The binder covers a broad surface of its target, a TnsA endonuclease N-terminal domain-containing protein from Bacillales. Its first helix lies in a largely hydrophobic patch, its second strand pairs with a target strand, and its second helix rests on a neighbouring surface. Binding has not been measured; every structure and effect described here is a computed prediction.

Target sequence: MNIQLNVQMKGYFDKKTIDWEDSLMIRKGQPQWKVEQRRLKEGRGQGHGVDYQPYIKTYDFSSKGVRTRSLGWKTGRHHHFMSRDEYHYFLTLEFSDRVVDIREQYPLLPKERTIEIAKELNVSHPSDDNGDPVVMTTDFNITVLGEHSPEDLQDVIRTLKPSLSS

Starting binder: VRLSREAREFAAILTAFLAPDREPAVFLMPGPDGRGDDSYRLFVFENRRRVPVTRETRRVYPARIARLR

Predicted structure:
């Protein structure tokens, strides 16, 4: 019996069960489109404020990297971070009076558009081990008060990349 | 300090997707190790766009803060 079916239908089952199924699918070389379809069905990347679901969550992966989950004061939800850099940057956002929403692990959808852009620019699109393009994410989509009118909100997309000098 | 080719290409796709008519802002900031004056470790790419006025954004962001002031 496929454990994955029970988890998706209930939505509240053990996070370890979800992580196990994702780990198993990765070990079996499951195509990225299946992972993508499941995430989109779950509403990953949709919503604002407390209703937002990040595209990538800490329990999607079992053991790699530093991953952190933190309750956000501005949003009233738990946020998911894949590195210390992301977590520390998130803390600076929580202290800003101009920030009204923080959407981490924000997907660039539809994927076909980023693939088309990569071709137009003659650059490599992020891909999995099979060479299949993956959904690109940005670390933060930050909603802030507008510069000229506080009534006009802006999305400020910020992506963190470590330098090579270390 | 510098970016990898992969990170530069990632940022190029991201910029063209989010704000094709505007150059991104690029910042350097210290990483979590907190090393001081010569230890900027993190490139931050910034793209800005207006939040569309929709039924959901009006509901989630009441008064767009203006009503609170």
């Amino acid at each position: 019996m496929n454990i994955q079916l029970n988890v998706q239908m209930k939505g509240y089952f053990d996070k370890k069960t979800i992580d196990w199924e994702d780990s198993l699918m990765i070990r079996k070389g499951q195509p990225q489109w299946k992972v993508e379809q499941r995430r989109l069905k779950e509403g990953r990347g949709q919503g604002h404020g407390v209703d937002y679901q990040p595209y990538i969550k800490t329990y999607d992966f079992s053991s790699k990297g530093v991953r952190t989950r933190s309750l956000g004061w501005k949003t009233g939800r738990h946020h998911h971070f894949m590195s210390r850099d992301e977590y520390h940057y998130f803390l600076t956002l929580e202290f800003s009076d101009r920030v009204v929403d923080i959407r981490e692990q924000y997907p660039l959808l539809p994927k076909e558009r980023t693939i088309e852009i990569a071709k137009e620019l003659n650059v490599s699109h992020p891909s999995d081990d099979n060479g299949d393009p993956v959904v690109m994410t940005t670390d933060f989509n930050i909603t802030v008060l507008g510069e000229h009118s506080p009534e006009d909100l802006q999305d400020v997309i910020r992506t963190l990349k470590p330098s090579l000098s270390s | 300090v510098r970016l990898s080719r992969e990170a530069r290409e990632f940022a190029a796709i991201l910029t063209a997707f989010l704000a094709p008519d505007r150059e991104p802002a690029v910042f350097l900031m210290p990483g979590p190790d907190g090393r001081g004056d010569d230890s900027y470790r993190l490139f931050v790419f910034e793209n800005r766009r207006r939040v569309p006025v929709t039924r959901e954004t009006r509901r989630v962001y009441p008064a767009r803060i203006a009503r609170l002031r």

Each variant adds mutations to the current lead, initially the starting binder. Mutated positions always belong to the binder.

## Variant 1

This variant has glycine in place of Ser4, methionine in place of Phe17 and Tyr40, and lysine in place of Arg48. Ser4 touches target Leu164, Phe17 sits among target Leu108, Leu109, Arg113, Thr114 and Ile117, Tyr40 grazes target Ser163, and Arg48 hydrogen-bonds to target Gln154.

The predicted interaction is weakened. Met17 misses target Leu108, Lys48 lacks the hydrogen bond, and Gly4 and Met40 touch little or nothing. Several small losses may add up.

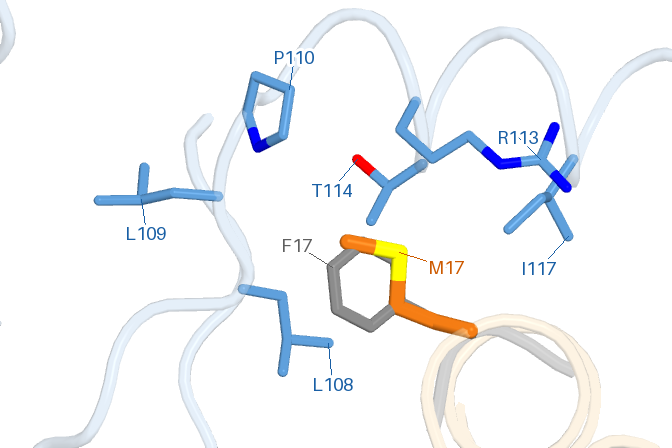
Methionine in place of Phe17 near target Leu108, Arg113 and Ile117, with the old side chain gray, the new one orange and target residues blue. In every panel, a dashed line is a polar contact in that particular model; only those that persist from model to model count as bonds in the text.

## Variant 2

Threonine goes in place of Arg2 and Asn47, and tyrosine in place of Ser4 and Glu46. Arg2 and Ser4 contact target Leu164, Glu46 forms a salt bridge with target Arg158, and Asn47 pairs its backbone with target Ile157.

These mutations lower the predicted affinity. The binder shifts, and of the new residues only Tyr46 holds a contact, with target Ile157. Lost backbone bonds and the missing salt bridge are plausible causes.

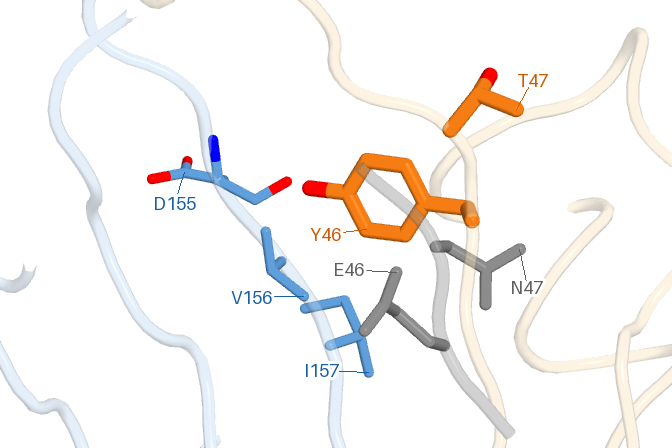
Tyrosine in place of Glu46 and threonine in place of Asn47 near target Asp155 to Ile157, with the poses overlaid.

## Variant 3

Here we have valine in place of Ala12, arginine in place of Phe17 and leucine in place of Tyr61. Ala12 brushes target Leu121, Phe17 occupies the hydrophobic patch, and Tyr61 lies against target His48 and Leu153 while hydrogen-bonding to target Asp101.

Modelled binding deteriorates sharply. No reliable placement emerges, so new contacts cannot be read. Arg17 would bring positive charge near target Arg113, and leucine cannot make tyrosine's hydrogen bond; either might matter.

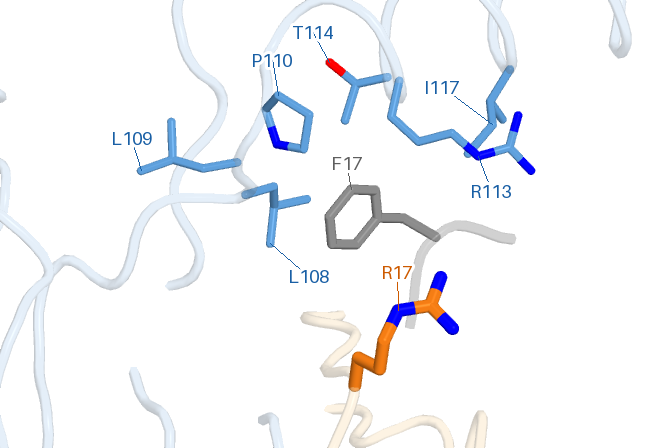
Arginine in place of Phe17, laid onto the earlier pose near target Leu109, Arg113 and Ile117.

## Variant 4

Glutamate in place of Arg55 and arginine in place of Ala66 alter second-helix positions with no lasting target contact.

The prediction shows essentially no change from the current lead. Neither new residue engages the target, which probably explains the tolerance. The starting binder remains the lead.

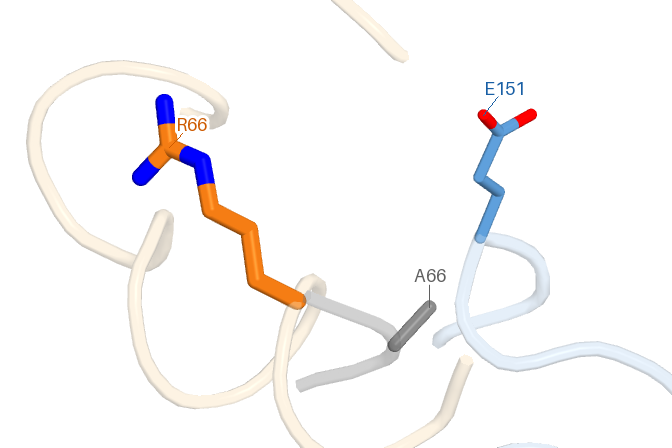
Arginine in place of Ala66, shown with target Glu151.

## Variant 5

The mutations are serine in place of Ala7, alanine in place of Pro32, leucine in place of Arg41 and tyrosine in place of Leu68. Ala7 touches target Lys161, Pro32 meets target Arg84, Asp85 and His88, Arg41 pairs with target Ser163, and Leu68 is free of the target.

Affinity is estimated to be higher, and this becomes the current lead. Ala32 adds a backbone hydrogen bond to target Asp85, perhaps because alanine has the amide hydrogen that proline lacks. Ser7 keeps its contact and Tyr68 skims target Leu145. Leu41 pairs with target Lys161, so the strands have slid along each other. No single mutation can be credited.

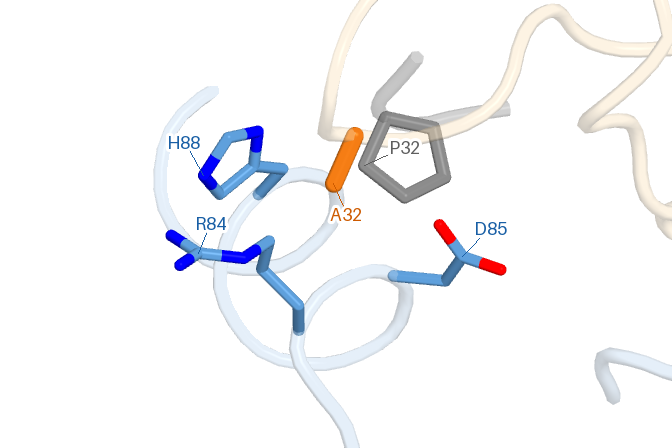
Alanine in place of Pro32 beside target Arg84, Asp85 and His88.

## Variant 6

Methionine goes in place of Phe45 and Arg59, and aspartate in place of Glu56. Phe45 now pairs with and leans on target Ile157, Glu56 hydrogen-bonds to target His48, and Arg59 forms a salt bridge with target Asp51.

The model estimates diminished binding. Met45 retains its contacts, whereas Asp56 and Met59 let go. A shorter acid and a neutralised charge may loosen the second helix, though the lost aromatic ring could also count.

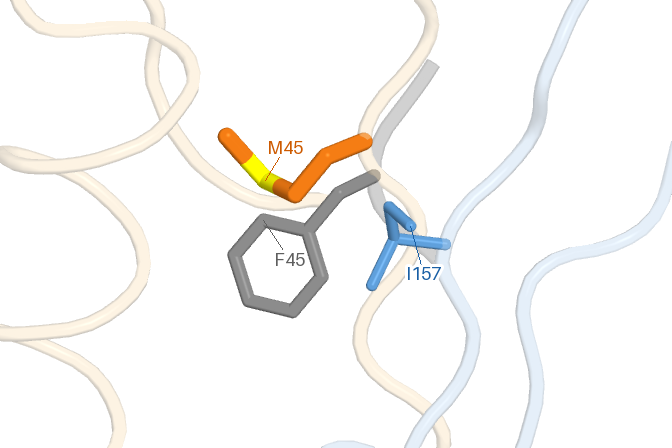
Methionine in place of Phe45 beside target Ile157.

## Variant 7

This variant has tyrosine in place of Arg22, in a loop, and arginine in place of Ala66. Neither original residue holds a target contact.

The predicted interaction is strengthened, and both mutations enter the current lead. Tyr22 settles against target Ile157, an aromatic ring covering a hydrophobic side chain. It is the likelier contributor, since Arg66 stays clear of the target and was part of the neutral variant 4.

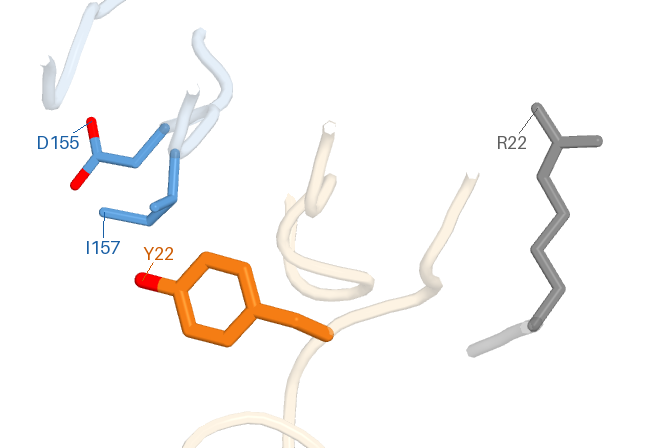
Tyrosine in place of Arg22 near target Asp155 and Ile157, with the poses overlaid.

## Variant 8

Next come asparagine in place of Ser4, isoleucine in place of Glu9 and lysine in place of Leu42. Ser4 grazes target Leu164, Glu9 touches target Val123 and hydrogen-bonds to target Ser124, and Leu42 nestles among target Tyr89, Arg158 and Leu160.

Predicted affinity falls steeply, and the binder moves. Asn4 touches target Leu164, Ile9 loses the hydrogen bond, and Lys42 forms a salt bridge with target Asp85. That charge pair may be poor compensation for leucine's hydrophobic packing.

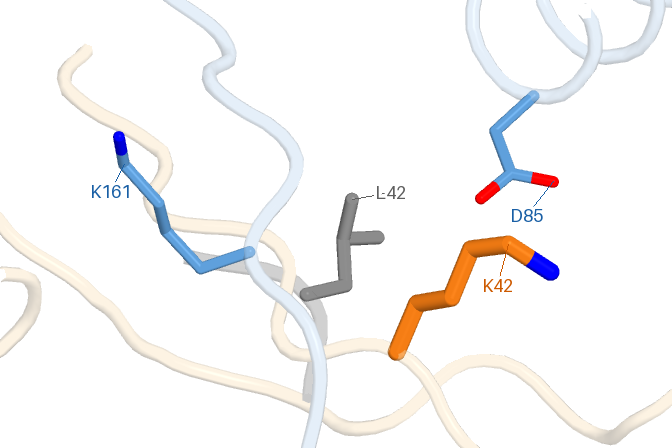
Lysine in place of Leu42 near target Asp85 and Lys161, with the poses overlaid.

## Variant 9

Serine goes in place of Phe17, in the hydrophobic patch, and leucine in place of Tyr68, which has no firm contact in this lead.

Modelled binding holds steady, and the lead stays. Ser17 only skims target Thr114 and Ile117, while Leu68 reaches target Asp97 and Leu145. Either the changes offset each other or Phe17 matters less than its contacts suggest.

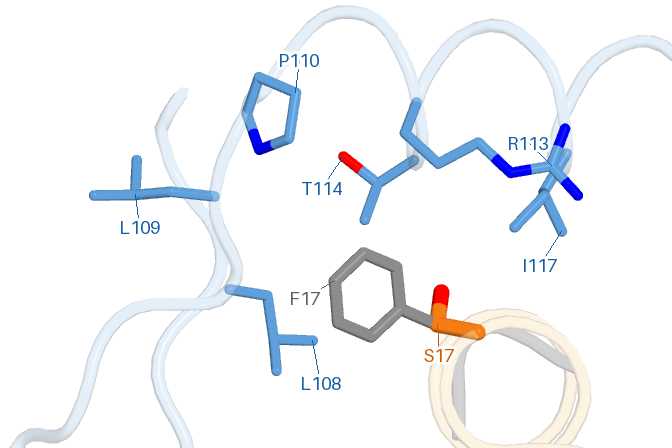
Serine in place of Phe17 near target Thr114 and Ile117.

## Variant 10

Here histidine is in place of Phe43 and lysine in place of Arg66. Phe43 pairs with target Thr159 and rests on target Lys161; Arg66 touches nothing on the target.

The computed result matches the current lead, which is kept. His43 preserves both contacts, suggesting that another flat ring serves, and Lys66 remains unengaged.

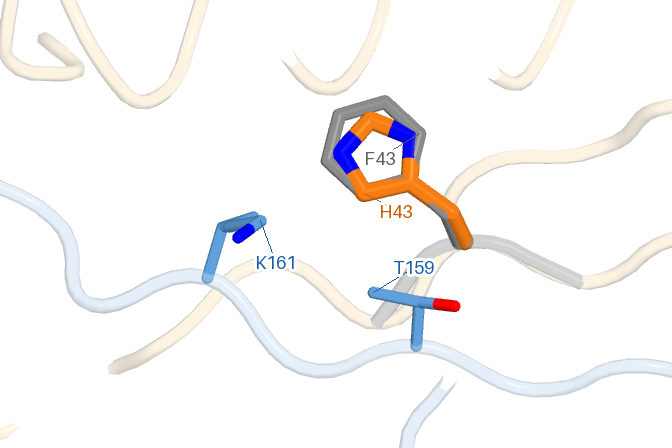
Histidine in place of Phe43 beside target Thr159 and Lys161.

## Variant 11

The mutations are glutamine in place of Glu9, proline in place of Ala63 and leucine in place of Ile65. Glu9 contacts target Val123 and Ser124, Ala63 is uninvolved, and Ile65 touches target Val100 and Leu145.

Estimated affinity is close to that of the current lead, which stands. Gln9 keeps both neighbours without the hydrogen bond, Pro63 makes no contact, and Leu65 retains target Val100. The lost contacts seem dispensable.

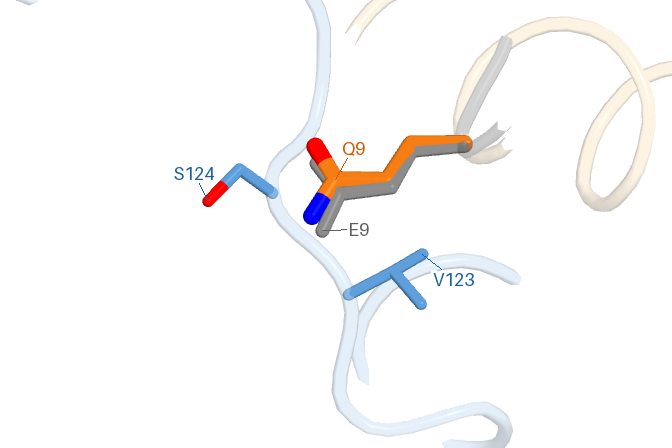
Glutamine in place of Glu9 beside target Val123 and Ser124.

## Variant 12

This variant has methionine in place of Ile13, isoleucine in place of Leu18 and Leu41, and lysine in place of Phe45. Ile13 sits among target Thr114, Ile117, Ala118, Val123 and Met136. Leu18 and Phe45 touch target Ile157, and Leu41 pairs with target Lys161.

The model estimates greatly diminished binding. Met13 and Ile18 keep most of their packing, but Ile41 loses its backbone bond and Lys45 disengages. Disrupted strand pairing is the likely problem.

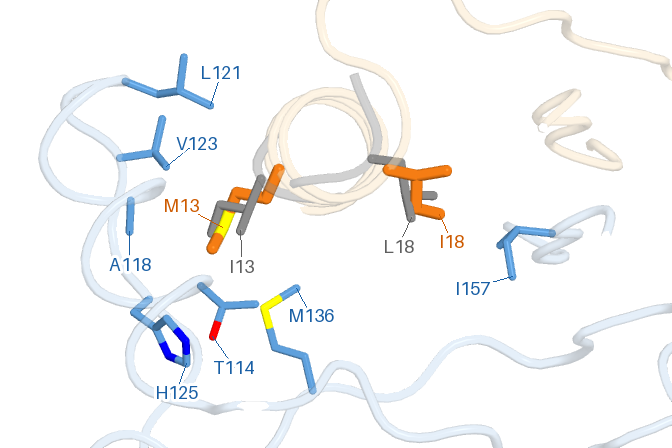
Methionine in place of Ile13 and isoleucine in place of Leu18, with target Ala118, Val123, Met136 and Ile157.

## Variant 13

Glutamine in place of Glu9 and leucine in place of Ile65 return, joined by isoleucine in place of Val60. The first two positions face target Val123 and Val100 respectively, while Val60 grazes target His48 and Gly49.

The predicted interaction is preserved, and the lead is unchanged. Gln9 and Leu65 behave as before, and Ile60 sits more firmly on target His48. These conservative swaps apparently matter little.

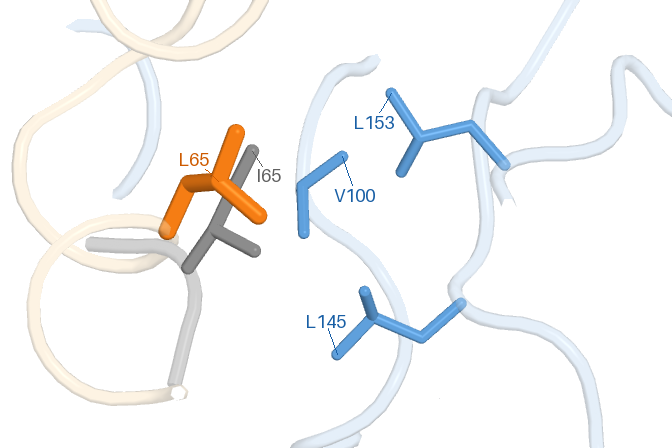
Leucine in place of Ile65 near target Val100, Leu145 and Leu153.

## Variant 14

Here we have arginine in place of Leu18, tryptophan in place of Tyr22, isoleucine in place of Leu41 and alanine in place of Leu42. Leu18 and Tyr22 cover target Ile157, Leu41 pairs with target Lys161, and Leu42 lies against target Tyr89, Arg158 and Leu160.

Predicted affinity drops heavily, and the binder is displaced. Arg18 and Trp22 leave the target, Ile41 touches target Ser163 instead, and Ala42 makes only glancing contact. Stripping hydrophobic cover from both target Ile157 and Leu160 probably contributes.

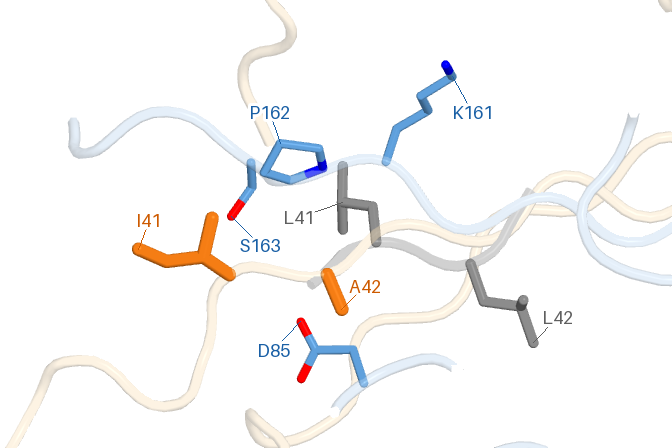
Isoleucine in place of Leu41 and alanine in place of Leu42 near target Lys161 to Ser163, with the poses overlaid.

## Variant 15

Alanine goes in place of Phe17, in the hydrophobic patch, and aspartate in place of Glu46, which touches target Val156.

Modelled binding stays level, and the lead is retained. Ala17 gives up the ring's packing but makes a backbone hydrogen bond to target Arg113, and Asp46 gains a salt bridge with target Arg158. A small residue again seems acceptable at position 17, though compensation remains possible.

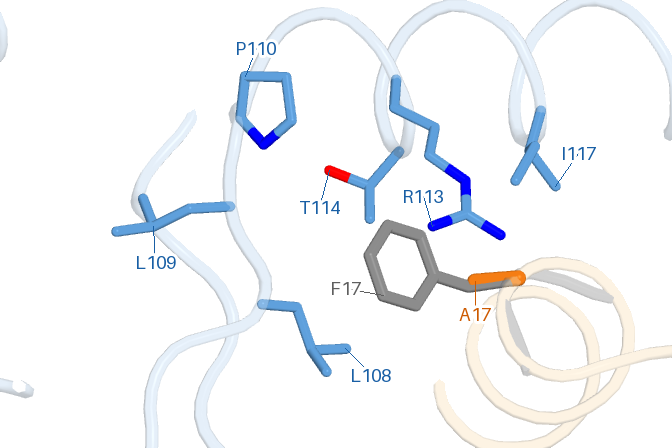
Alanine in place of Phe17 near target Leu109, Arg113 and Ile117.

## Variant 16

The mutations are arginine in place of Val1, glutamine in place of Glu9 and phenylalanine in place of Asn47. Val1 brushes target Ser163, Glu9 contacts target Val123 and Ser124, and Asn47 hydrogen-bonds to target Gln154 and Asp155.

The prediction improves on the current lead, and this variant takes over. Arg1 rests on target Ser163, Gln9 keeps target Val123, and Phe47 both pairs with and covers target Ile157. The strands return to their starting alignment, and binder Tyr40 gains a hydrogen bond to target Asp85. Phe47 is a plausible contributor, but its effect is not isolated.

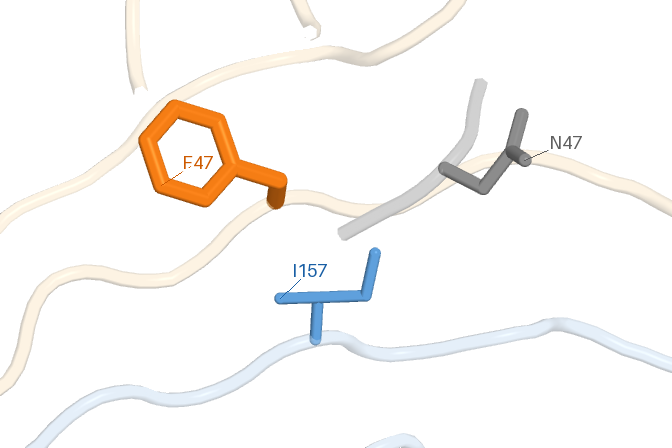
Phenylalanine in place of Asn47 beside target Ile157, with the poses overlaid.

## Variant 17

This variant has glutamine in place of Arg1, glutamate in place of Leu42 and phenylalanine in place of Val51. Arg1 touches target Ser163, Leu42 meets target Asp85, Leu160 and Pro162, and Val51 lies along target Leu153 to Asp155.

Affinity is estimated to be far lower. Gln1 adds a hydrogen bond and Phe51 keeps valine's contacts. Glu42, however, loses the hydrophobic packing and puts negative charge beside target Asp85, making it the main suspect.

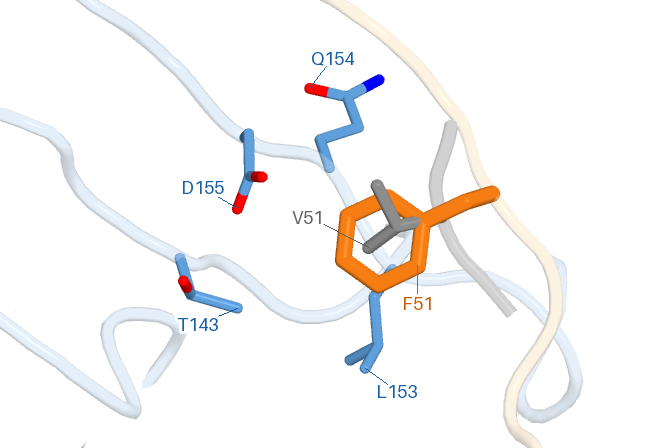
Phenylalanine in place of Val51 near target Thr143 and Leu153 to Asp155.

## Variant 18

Tyrosine goes in place of Leu42, which sits against target Asp85, Leu160 and Pro162. Aspartate goes in place of Phe45, which now pairs with target Thr159 and rests on target Lys161.

The model estimates a large loss of binding. The binder shifts, Tyr42 holds only a backbone bond to target Lys161, and Asp45 scarcely reaches the strand. Tyrosine may be too bulky here, and aspartate generally favors strands poorly.

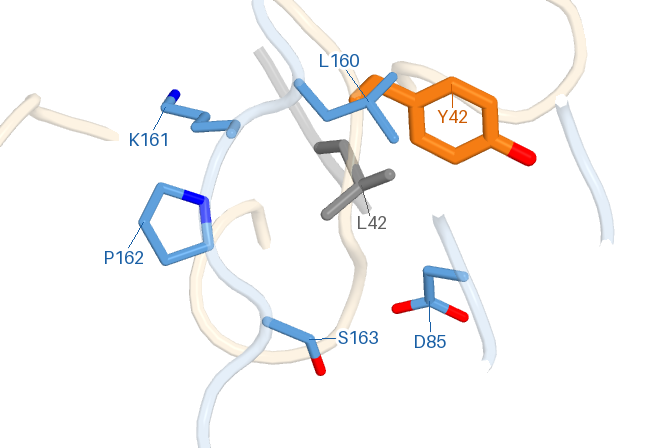
Tyrosine in place of Leu42 near target Asp85, Leu160 and Pro162.

## What the target wants

The best design overall is variant 16, which also carries the mutations of variants 5 and 7. Its interface is confidently modelled, and it is predicted to bind far better than the start.

Final binder: RRLSRESRQFAAILTAFLAPDYEPAVFLMPGADGRGDDSYLLFVFEFRRRVPVTRETRRVYPARIRRYR

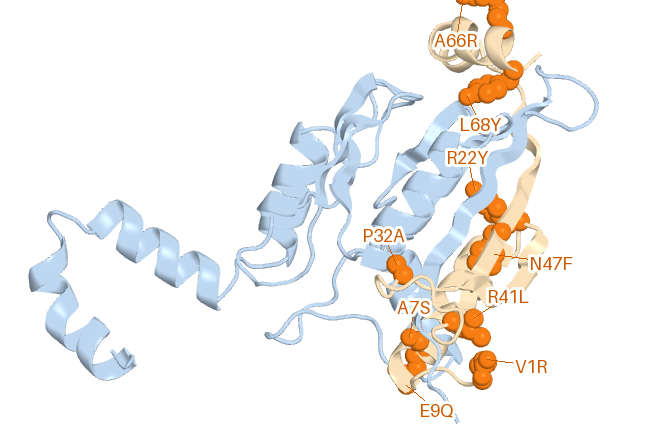
The final complex, with the target pale blue, the binder pale orange and side chains that differ from the start as orange spheres.

The predictions favor a binder strand, residues 41 to 51, paired along target Leu153 to Ser163. They favor leucine at position 42 against target Leu160, phenylalanine at 45, and hydrophobic cover for target Ile157 from binder Leu18, Tyr22 and Phe47. Around this strand, the best design places binder Phe10 and Ile13 in the hydrophobic patch, and hydrogen-bonds binder Ala32 and Tyr40 to target Asp85 and binder Tyr61 to target Asp101.

Position 17 appears to accept small residues, and positions 9, 43, 60, 65 and 66 tolerate conservative changes. The predictions argue against charged, tiny or bulky residues at 42, charge at 45, and arginine at 17 or 18. Because every variant combines mutations, each of these preferences remains an inference.